# Fitting a nanobody to an MbnP-like domain

A phenylalanine in a loop, followed closely by a proline and a pair of isoleucines, gave this site its hydrophobic signature. The target was a copper-binding protein MbnP-like domain-containing protein from unclassified Flavobacteriales, and the binder was a nanobody of 116 residues. Nothing was measured: every structure and every effect on binding was a model's prediction.

Target sequence: MKYFFALFIFFTFFNSCDTEDKIKISLEFRHFIDEENLELNSLIYTNSSQETYSIQRLLYVVSDIKFHCENGETVSLPKYHFVNLDNLDSSILENISLPSFCTSISFTFGFSGAENSSNLYLNESDNFHNLMFWPDIIGGGYHYLKLEGKYYNSNQEEQFYNTHTGSLNGIDYSFDYEFIINETNFSTVYVDLNINNFYNNPIYSFEEYGSGIMQNEAAQQNIFNNLNDVFSIETN

Starting nanobody: QVQLQESGGGLVQAGGSLRLSCVASGRLGTDGLLVWFRQAPGKERKFVAAIIGDRDFYAESVKGRFTISRDNAKNTVHLQMNSLKPEDTAVYYCHSFGDWPRGDYWGKGTQVTVSS

In silico complex, binder last:
């Protein structure tokens, strides 16, 4: 009667807990003319050629959006992001799940190389194909930019301008960006577009190129050469 | 402000011809892209033909049968449709990319019906 020595063999099972929390962030595209918020349909802006102009319509696409994170982890967003200022909801991409530390964001203005293929996005619900297709005879694929408005010419007459860009005659006018994320605690990455920088450094003149540039290699090249500083980022 | 108005549709027998017109009520850019699309009942809207400056191009299904042309003095684009087939039956829409209008200005279209 009394005293069993039970040999306790402790099998410690460590359950693998998820030790890394993911954060949820938004990507928001914001639009400026230098230090001012964009106001559509106002003939009040001045480019580096001293042409007074307005913005009446702005559509553009970015693709290959990636967050570069700790331990070489990369979070890639699908397809593309289409910004159309006729639909303000298009400026925000919500519910992006990231690891706790991401050190940079990269993206392409437009589509690079073989990713710029005609009819690839025929069935997208955002009407992207119908709004943005680029004719096969001049390069195929899609517009990167539709930036449209009015300006005063050298005779003070109102004229239209249409900065429509895309692949032209086998030349890829897309542009790749990478931006460092300096903060470790944020809920939004702002992608800021300074629209006036499309027309600055080198100087771009609406009157020199005329109302449409889709077939103008010199104008397409001028816009391409200006792309380095059109985007920047902030976090909150 | 540019508005686009399509006309010239109708009922035609297979092998027949129609000429569609797209008239702009505003100013068009000289290098602007003008496009004909078509939509068959219950189908997606599909590219037919486009003109930009003095260049034209066509969907494979209409190449050699359809001809797009532009009269800049009248702000008008035409689509000449020859050797029509029943599968060409659709509502035909004109759209401009190079100038006004905004991206949601698809006109009401013009009906083309090709009977066998």
């Amino acid at each position: 009667m009394k005293y069993f020595f039970a040999l306790f063999i402790f099998f410690t099972f460590f359950n693998s807990c998820d030790t890394e929390d993911k954060i949820k962030i938004s990507l928001e595209f914001r639009h400026f003319i230098d230090e001012e918020n964009l106001e559509l349909n106002s003939l009040i802006y001045t480019n580096s050629s001293q042409e007074t102009y307005s913005i009446q319509r702005l559509l553009y696409v970015v693709s290959d959006i990636k967050f570069h994170c700790e331990n070489g982890e990369t979070v890639s967003l699908p397809k593309y992001h289409f910004v159309n200022l006729d639909n303000l909801d298009s400026s925000i991409l919500e519910n992006i799940s990231l690891p706790s530390f991401c050190t940079s964001i990269s993206f392409t203005f437009g589509f690079s190389g073989a990713e710029n293929s005609s009819n690839l996005y025929l069935n997208e619900s955002d009407n992207f194909h119908n709004l943005m297709f680029w004719p096969d005879i001049i390069g195929g694929g899609y517009h990167y930019l539709k930036l449209e408005g009015k300006y005063y010419n050298s005779n003070q007459e109102e004229q239209f301008y249409n900065t429509h860009t895309g692949s032209l005659n086998g030349i890829d006018y897309s542009f790749d960006y990478e931006f460092i994320i300096n903060e470790t605690n944020f809920s939004t990455v702002y992608v800021d577009l300074n629209i006036n920088n499309f027309y600055n450094n080198p100087i771009y003149s609406f009157e020199e190129y005329g109302s449409g540039i889709m077939q103008n290699e010199a104008a397409q090249q001028n816009i391409f050469n200006n792309l380095n500083d059109v985007f920047s980022i902030e976090t909150n | 402000q540019v508005q686009l108005q399509e006309s010239g549709g109708g009922l035609v027998q297979a092998g027949g011809s129609l000429r569609l017109s797209c008239v702009a009520s505003g100013r068009l850019g000289t290098d602007g892209l003008l496009v004909w699309f078509r939509q068959a009942p219950g189908k997606e809207r599909k590219f037919v033909a486009a003109i930009i400056g003095d260049r034209d191009f066509y969907a494979e299904s209409v190449k050699g049968r359809f001809t797009i042309s532009r009269d800049n003095a009248k702000n008008t684009v035409h689509l000449q449709m020859n050797s029509l087939k029943p599968e060409d039956t659709a509502v035909y829409y004109c759209h401009s990319f190079g100038d006004w209008p905004r991206g949601d200005y698809w006109g009401k279209g013009t009906q083309v019906t090709v009977s066998s």

The starting design could not be placed on the target with confidence. Each mutant was compared with the parent sequence, meaning the best design up to that point. All mutations were in the binder, and numbering ran sequentially along each chain, without an antibody scheme.

## I52L and W100E

The mutant carrying I52L and W100E was predicted to bind more tightly than the parent sequence. A defined pose emerged, with Leu52 of the binder's CDR2 against target Gln215 and Glu100 of its CDR3 against target Phe160. Leucine branches farther from the backbone than isoleucine, and glutamate is slimmer than tryptophan, so either may have eased the fit. Both were carried forward.

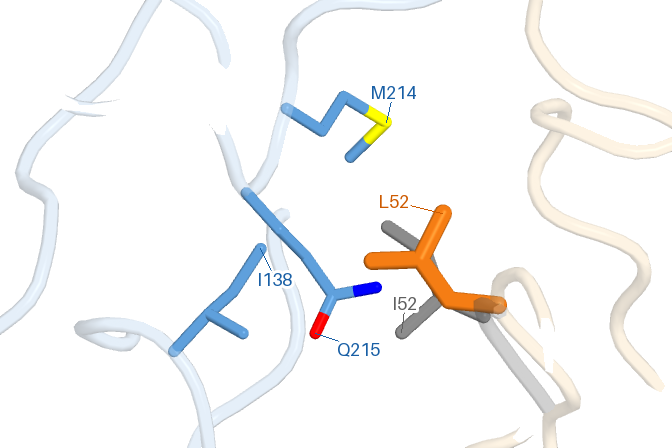
I52L beside target Ile138, Met214 and Gln215, with the old side chain in gray, the new one in orange and target residues in blue. Only one of the repeated predictions is pictured each time, with dashes for its possible hydrogen bonds; the text follows the consensus of the predictions, so the two can differ.

## L33G and R55S

The binder was altered by L33G and R55S, and its predicted grip loosened greatly. Binder Leu33 in CDR1 had rested on target Pro135, while binder Arg55 in CDR2 had hydrogen-bonded to target Gln215. Glycine and serine probably lacked the reach to replace them, and no reliable pose remained. The pair was discarded.

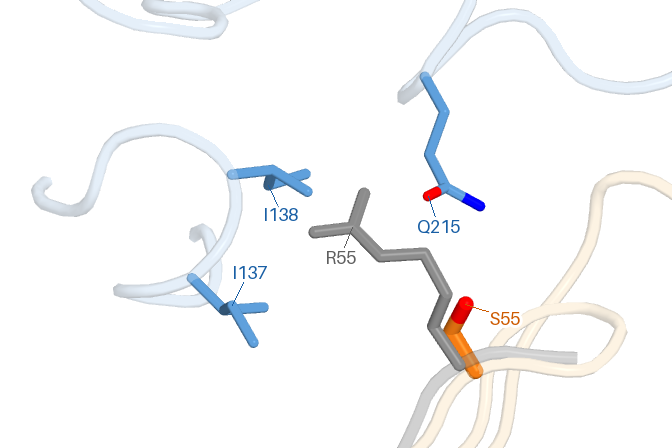
R55S near target Ile137, Ile138 and Gln215, with the mutant laid onto the earlier design's pose.

## G53L and D56V

Carrying G53L and D56V, the binder fell far short of the parent sequence in predicted binding. In CDR2, Gly53 had made no lasting contact and Asp56 had only grazed target Ile137, so the contacts did not explain why the pose became uncertain. The loop may have needed glycine's backbone freedom. Neither mutation was kept.

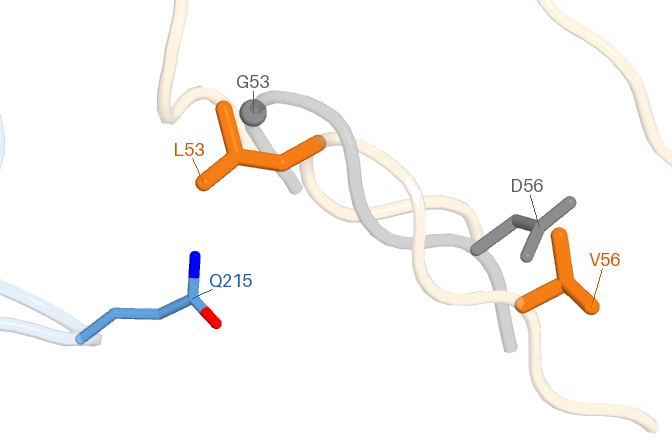
D56V and G53L, drawn with target Gln215.

## D31N, L33Y, G98F and R102Y

For D31N, L33Y, G98F and R102Y, the computed verdict was a heavy loss. Binder Arg102 had formed a salt bridge with target Asp86 and a hydrogen bond to the backbone of target Gln56. Binder Leu33 had covered target Pro135, binder Gly98 had brushed target Asn162, and binder Asp31 had no steady partner. Three new aromatic rings may have crowded the interface, though there was no dependable pose to confirm it. The parent sequence stood.

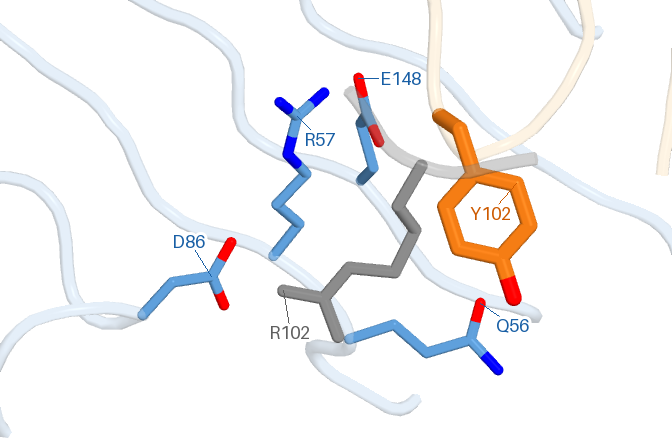
R102Y with target Gln56, Arg57, Asp86 and Glu148.

## D56T, F97D, D99G and R102G

With D56T, F97D, D99G and R102G in place, the binder was predicted to outperform the parent sequence. Binder Phe97 had lain against target Phe133 and His143; aspartate instead formed salt bridges with target Arg57 and Lys146, despite the like charge of target Glu148 nearby. Binder Leu33 and Val35 took over the contact with target Phe133.

Binder Gly99 made a backbone hydrogen bond to target Asn162, which the aspartate had scarcely reached. Removing binder Arg102 cost its salt bridge but also withdrew a positive charge from beside target Arg57, while binder Thr56 made no stable contact. CDR3 plausibly now suited the basic patch better, although no single mutation could be credited. All four were retained.

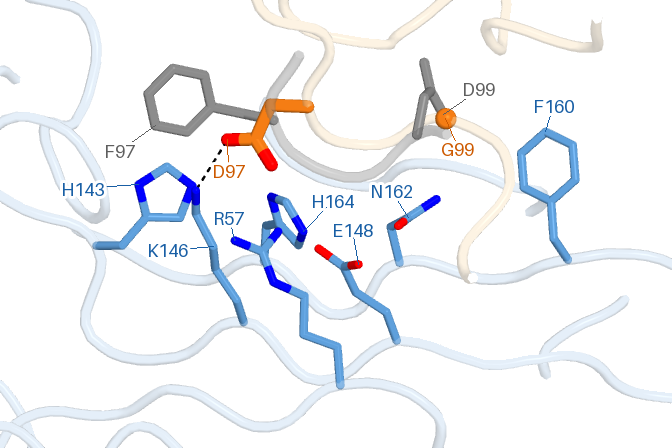
F97D and D99G among target Arg57, His143, Lys146, Glu148 and Asn162.

## D31F and I51M

Owing to D31F and I51M, the modelled complex strengthened. Binder Asp31 had only skimmed target Gly212, whereas phenylalanine lay against both Ser211 and Gly212, a stretch whose minimal side chains could leave room for a flat ring. Binder position 51 had no steady contact before or after.

Elsewhere, binder Glu100 gained a hydrogen bond to target Ser211, binder Gly103 a backbone hydrogen bond to target Glu148, and binder Asp104 a salt bridge to target Lys146. Among the losses was the bridge from binder Asp97 to target Arg57. This mutant became the parent sequence.

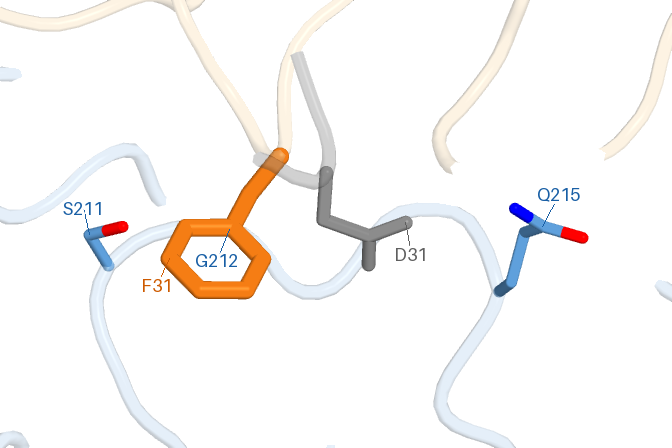
D31F beside target Ser211, Gly212 and Gln215.

## R55F and G99N

R55F with G99N was flagged by the prediction as probably looser than the parent sequence. Binder Arg55 had hydrogen-bonded to target Gln215 and the backbone of target Ile137. Phenylalanine touched both residues but could supply neither bond, and binder Leu52 also lost its backbone bond to that glutamine. Binder Asn99 preserved the bond to target Asn162, suggesting that at least part of the cost arose in CDR2. The pair was dropped.

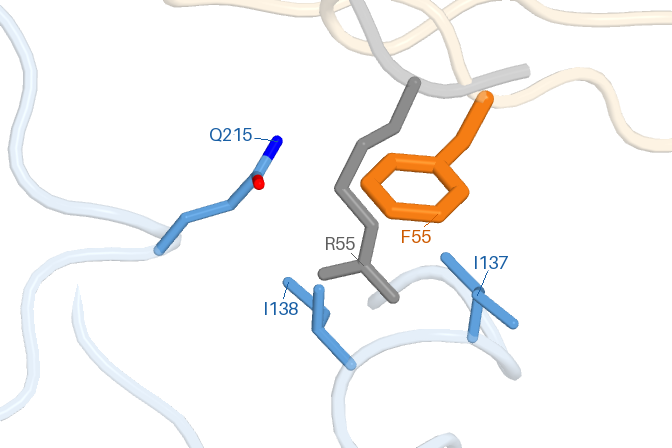
R55F with target Ile137, Ile138 and Gln215.

## E100Q and P101G

The mutations E100Q and P101G sharply loosened the binder's expected hold. Binder Glu100 and Pro101 had both pressed against target Phe160, but their replacements hardly met the ring, and the hydrogen bond to target Ser211 disappeared. Exchanging rigid proline for flexible glycine may have unsettled this turn of CDR3. Neither mutation went forward.

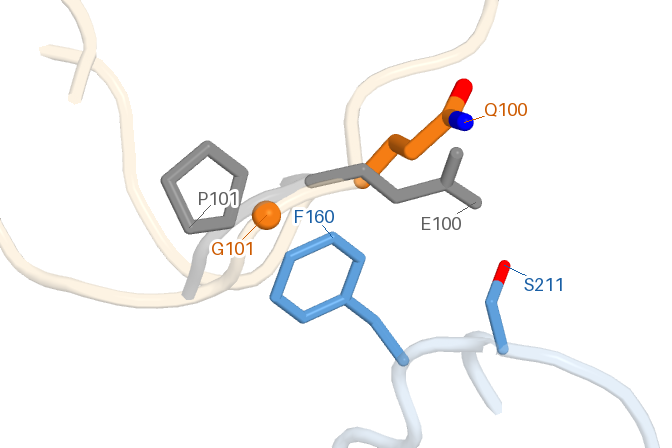
E100Q and P101G beside target Phe160 and Ser211.

## F57W and P101M

A binder bearing F57W and P101M was predicted to underperform the parent sequence by a wide margin. Binder Phe57 had spanned target Pro135 and Ile137, yet the larger tryptophan met only the isoleucine. Binder Met101 made just glancing contact with target Phe160, and binder Glu100 lost its hydrogen bond to target Ser211. Hydrophobic character alone seemed a poor substitute for proline's shape. The mutant was set aside.

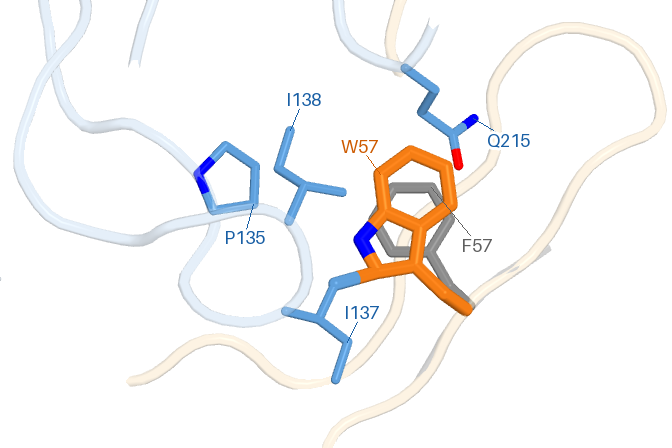
F57W near target Pro135, Ile137 and Ile138, with the old binder laid onto the new pose.

## L52V, F57Y, E100I and D104G

The predicted verdict on L52V, F57Y, E100I and D104G was a large loss. Binder Asp104 had bridged target Arg57 and Lys146 and leaned on target Leu131, interactions that glycine could not sustain. Binder Ile100 found no steady partner, and the shorter binder Val52 gave up target Ile138 and Met214 while reaching Pro135. A new hydrogen bond from binder Tyr57 to target Asp136 apparently did not compensate. The parent sequence was unchanged.

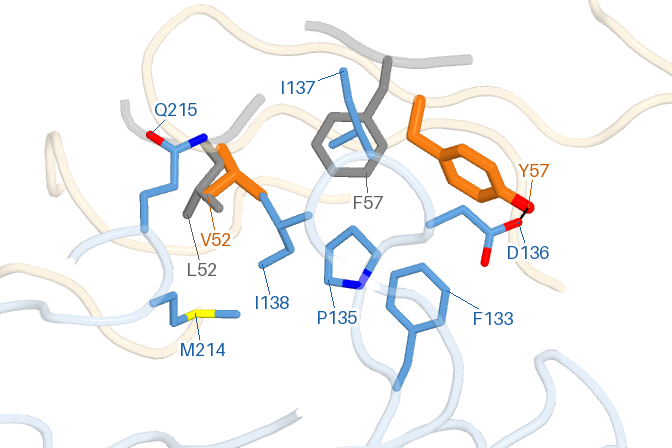
L52V and F57Y among target Pro135, Asp136, Ile137, Ile138, Met214 and Gln215.

## P101F and G103A

With P101F and G103A installed, modelled binding fell far below that of the parent sequence. Binder Phe101 failed to hold target Phe160. Binder Ala103 met target Arg57 but lacked glycine's backbone bond to target Glu148. Hydrogen bonds from binder Gly98 to target Asn162 and from binder Glu100 to target Ser211 also vanished, suggesting a wider shift of CDR3. Both mutations were rejected.

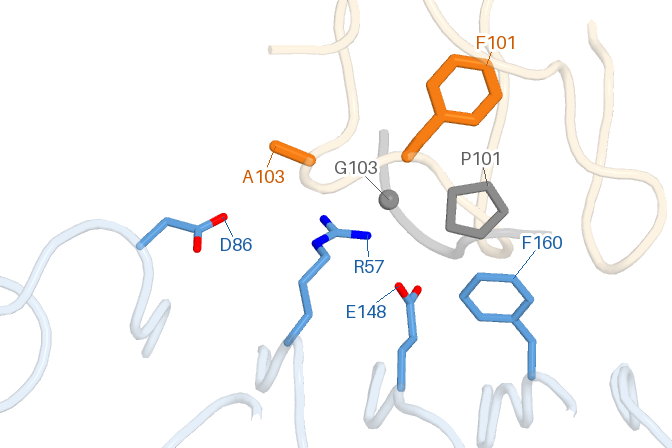
G103A and P101F with target Arg57, Asp86, Glu148 and Phe160.

## G99Q and G102H

As a result of G99Q and G102H, the computed complex weakened. Binder Gly102 had made only faint contacts, whereas histidine hydrogen-bonded to target Gln56 and Asn162 and to the backbones of target Gly149 and Tyr161. However, binder Gln99 now merely rested on target Asn162, and binder Leu52, Gly98 and Gly103 lost their backbone hydrogen bonds too. The new side-chain contacts seemed worth less than the main-chain bonds that disappeared. The glycines stayed.

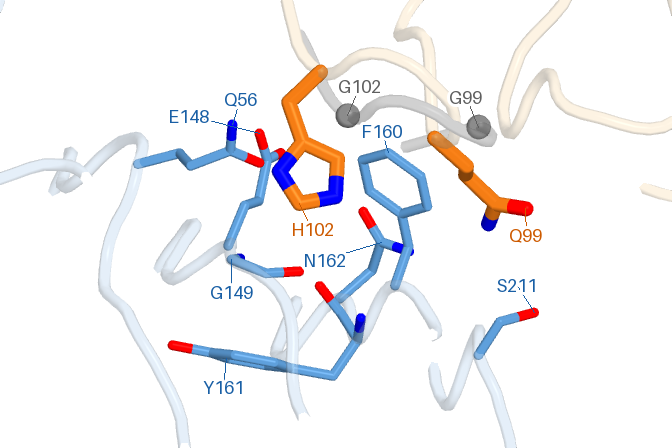
G102H and G99Q among target Gln56, Glu148, Gly149, Phe160, Tyr161 and Asn162.

## R55K and F57S

R55K with F57S emerged from the prediction as probably tighter than the parent sequence. Binder Lys55 and Ser57 both lay against target Ile137, but the arginine's hydrogen bonds and the phenylalanine's contact with target Pro135 were gone. Binder Arg45 gained packing against target Asn130, as did binder Glu100 against target Ser211. These exchanges did not clearly explain the gain. Both mutations were adopted.

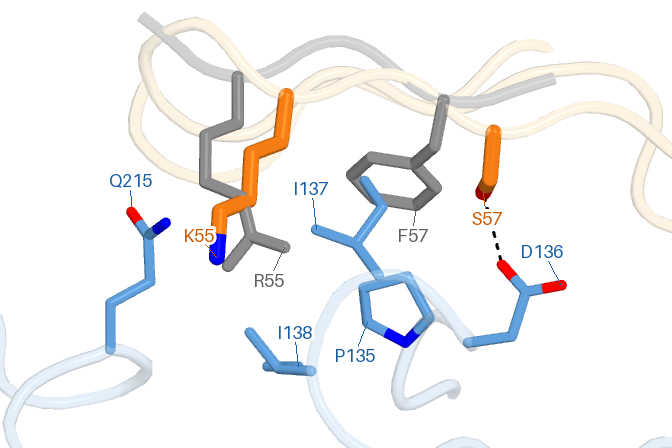
F57S and R55K beside target Pro135, Asp136, Ile137 and Gln215.

## T56L, D97E, E100Y and P101L

The binder was changed by T56L, D97E, E100Y and P101L, and its predicted grip slackened markedly. Binder Leu56 still grazed target Ile137, binder Glu97 kept the bridge to target Lys146, and binder Tyr100 and Leu101 both met target Phe160. The tyrosine traded the hydrogen bond to target Ser211 for bonds to target Gln159 and Asn162.

Other losses lay at unmutated positions: binder Leu52 left target Met214, binder Asp104 left target Leu131, and binder Gly98 lost its bond to target Asn162. The bulkier residues may have shifted the binder's seating. They were not kept.

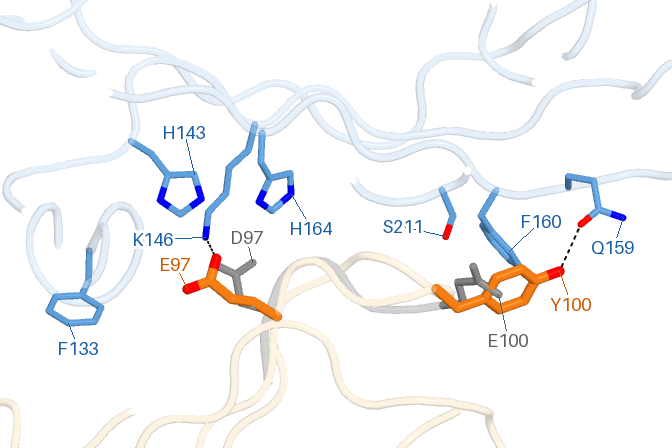
D97E and E100Y with target Lys146, Gln159, Phe160 and Ser211.

## What the predictions favored

The best design carried D31F, I51M, I52L, R55K, D56T, F57S, F97D, D99G, W100E and R102G. It was predicted to bind far better than the starting nanobody, through a confidently modelled interface.

Final nanobody: QVQLQESGGGLVQAGGSLRLSCVASGRLGTFGLLVWFRQAPGKERKFVAAMLGDKTSYAESVKGRFTISRDNAKNTVHLQMNSLKPEDTAVYYCHSDGGEPGGDYWGKGTQVTVSS

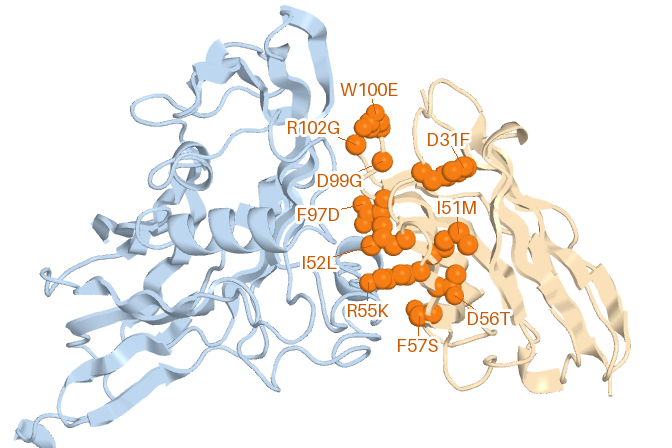
The whole final complex, with the target in pale blue, the binder in pale orange and side chains that differ from the start as orange spheres.

Because mutations always came in groups, preferences at single positions remained inferences. In CDR3, the predictions favored aspartates at 97 and 104 facing target Lys146, the latter also reaching target Arg57. They favored glycines at binder positions 98, 99, 102 and 103, in a loop whose backbone bonded to target Asn162 and Glu148. Binder Glu100 and Pro101 covered target Phe160, and every mutant that replaced either fared far worse.

Against the target's loops, the predictions favored binder Phe31, Leu33 and Leu52, with the leucines covering target Pro135, Ile138, Met214 and Gln215. Binder Lys55 and Ser57 sufficed beside target Ile137, while the binder's Val35 and its framework residues Phe37 and Phe47 gathered around target Phe133. The changes to avoid were enlarging the CDR3 glycines, replacing that loop's proline, removing its acidic groups at 100 and 104, and exchanging either leucine.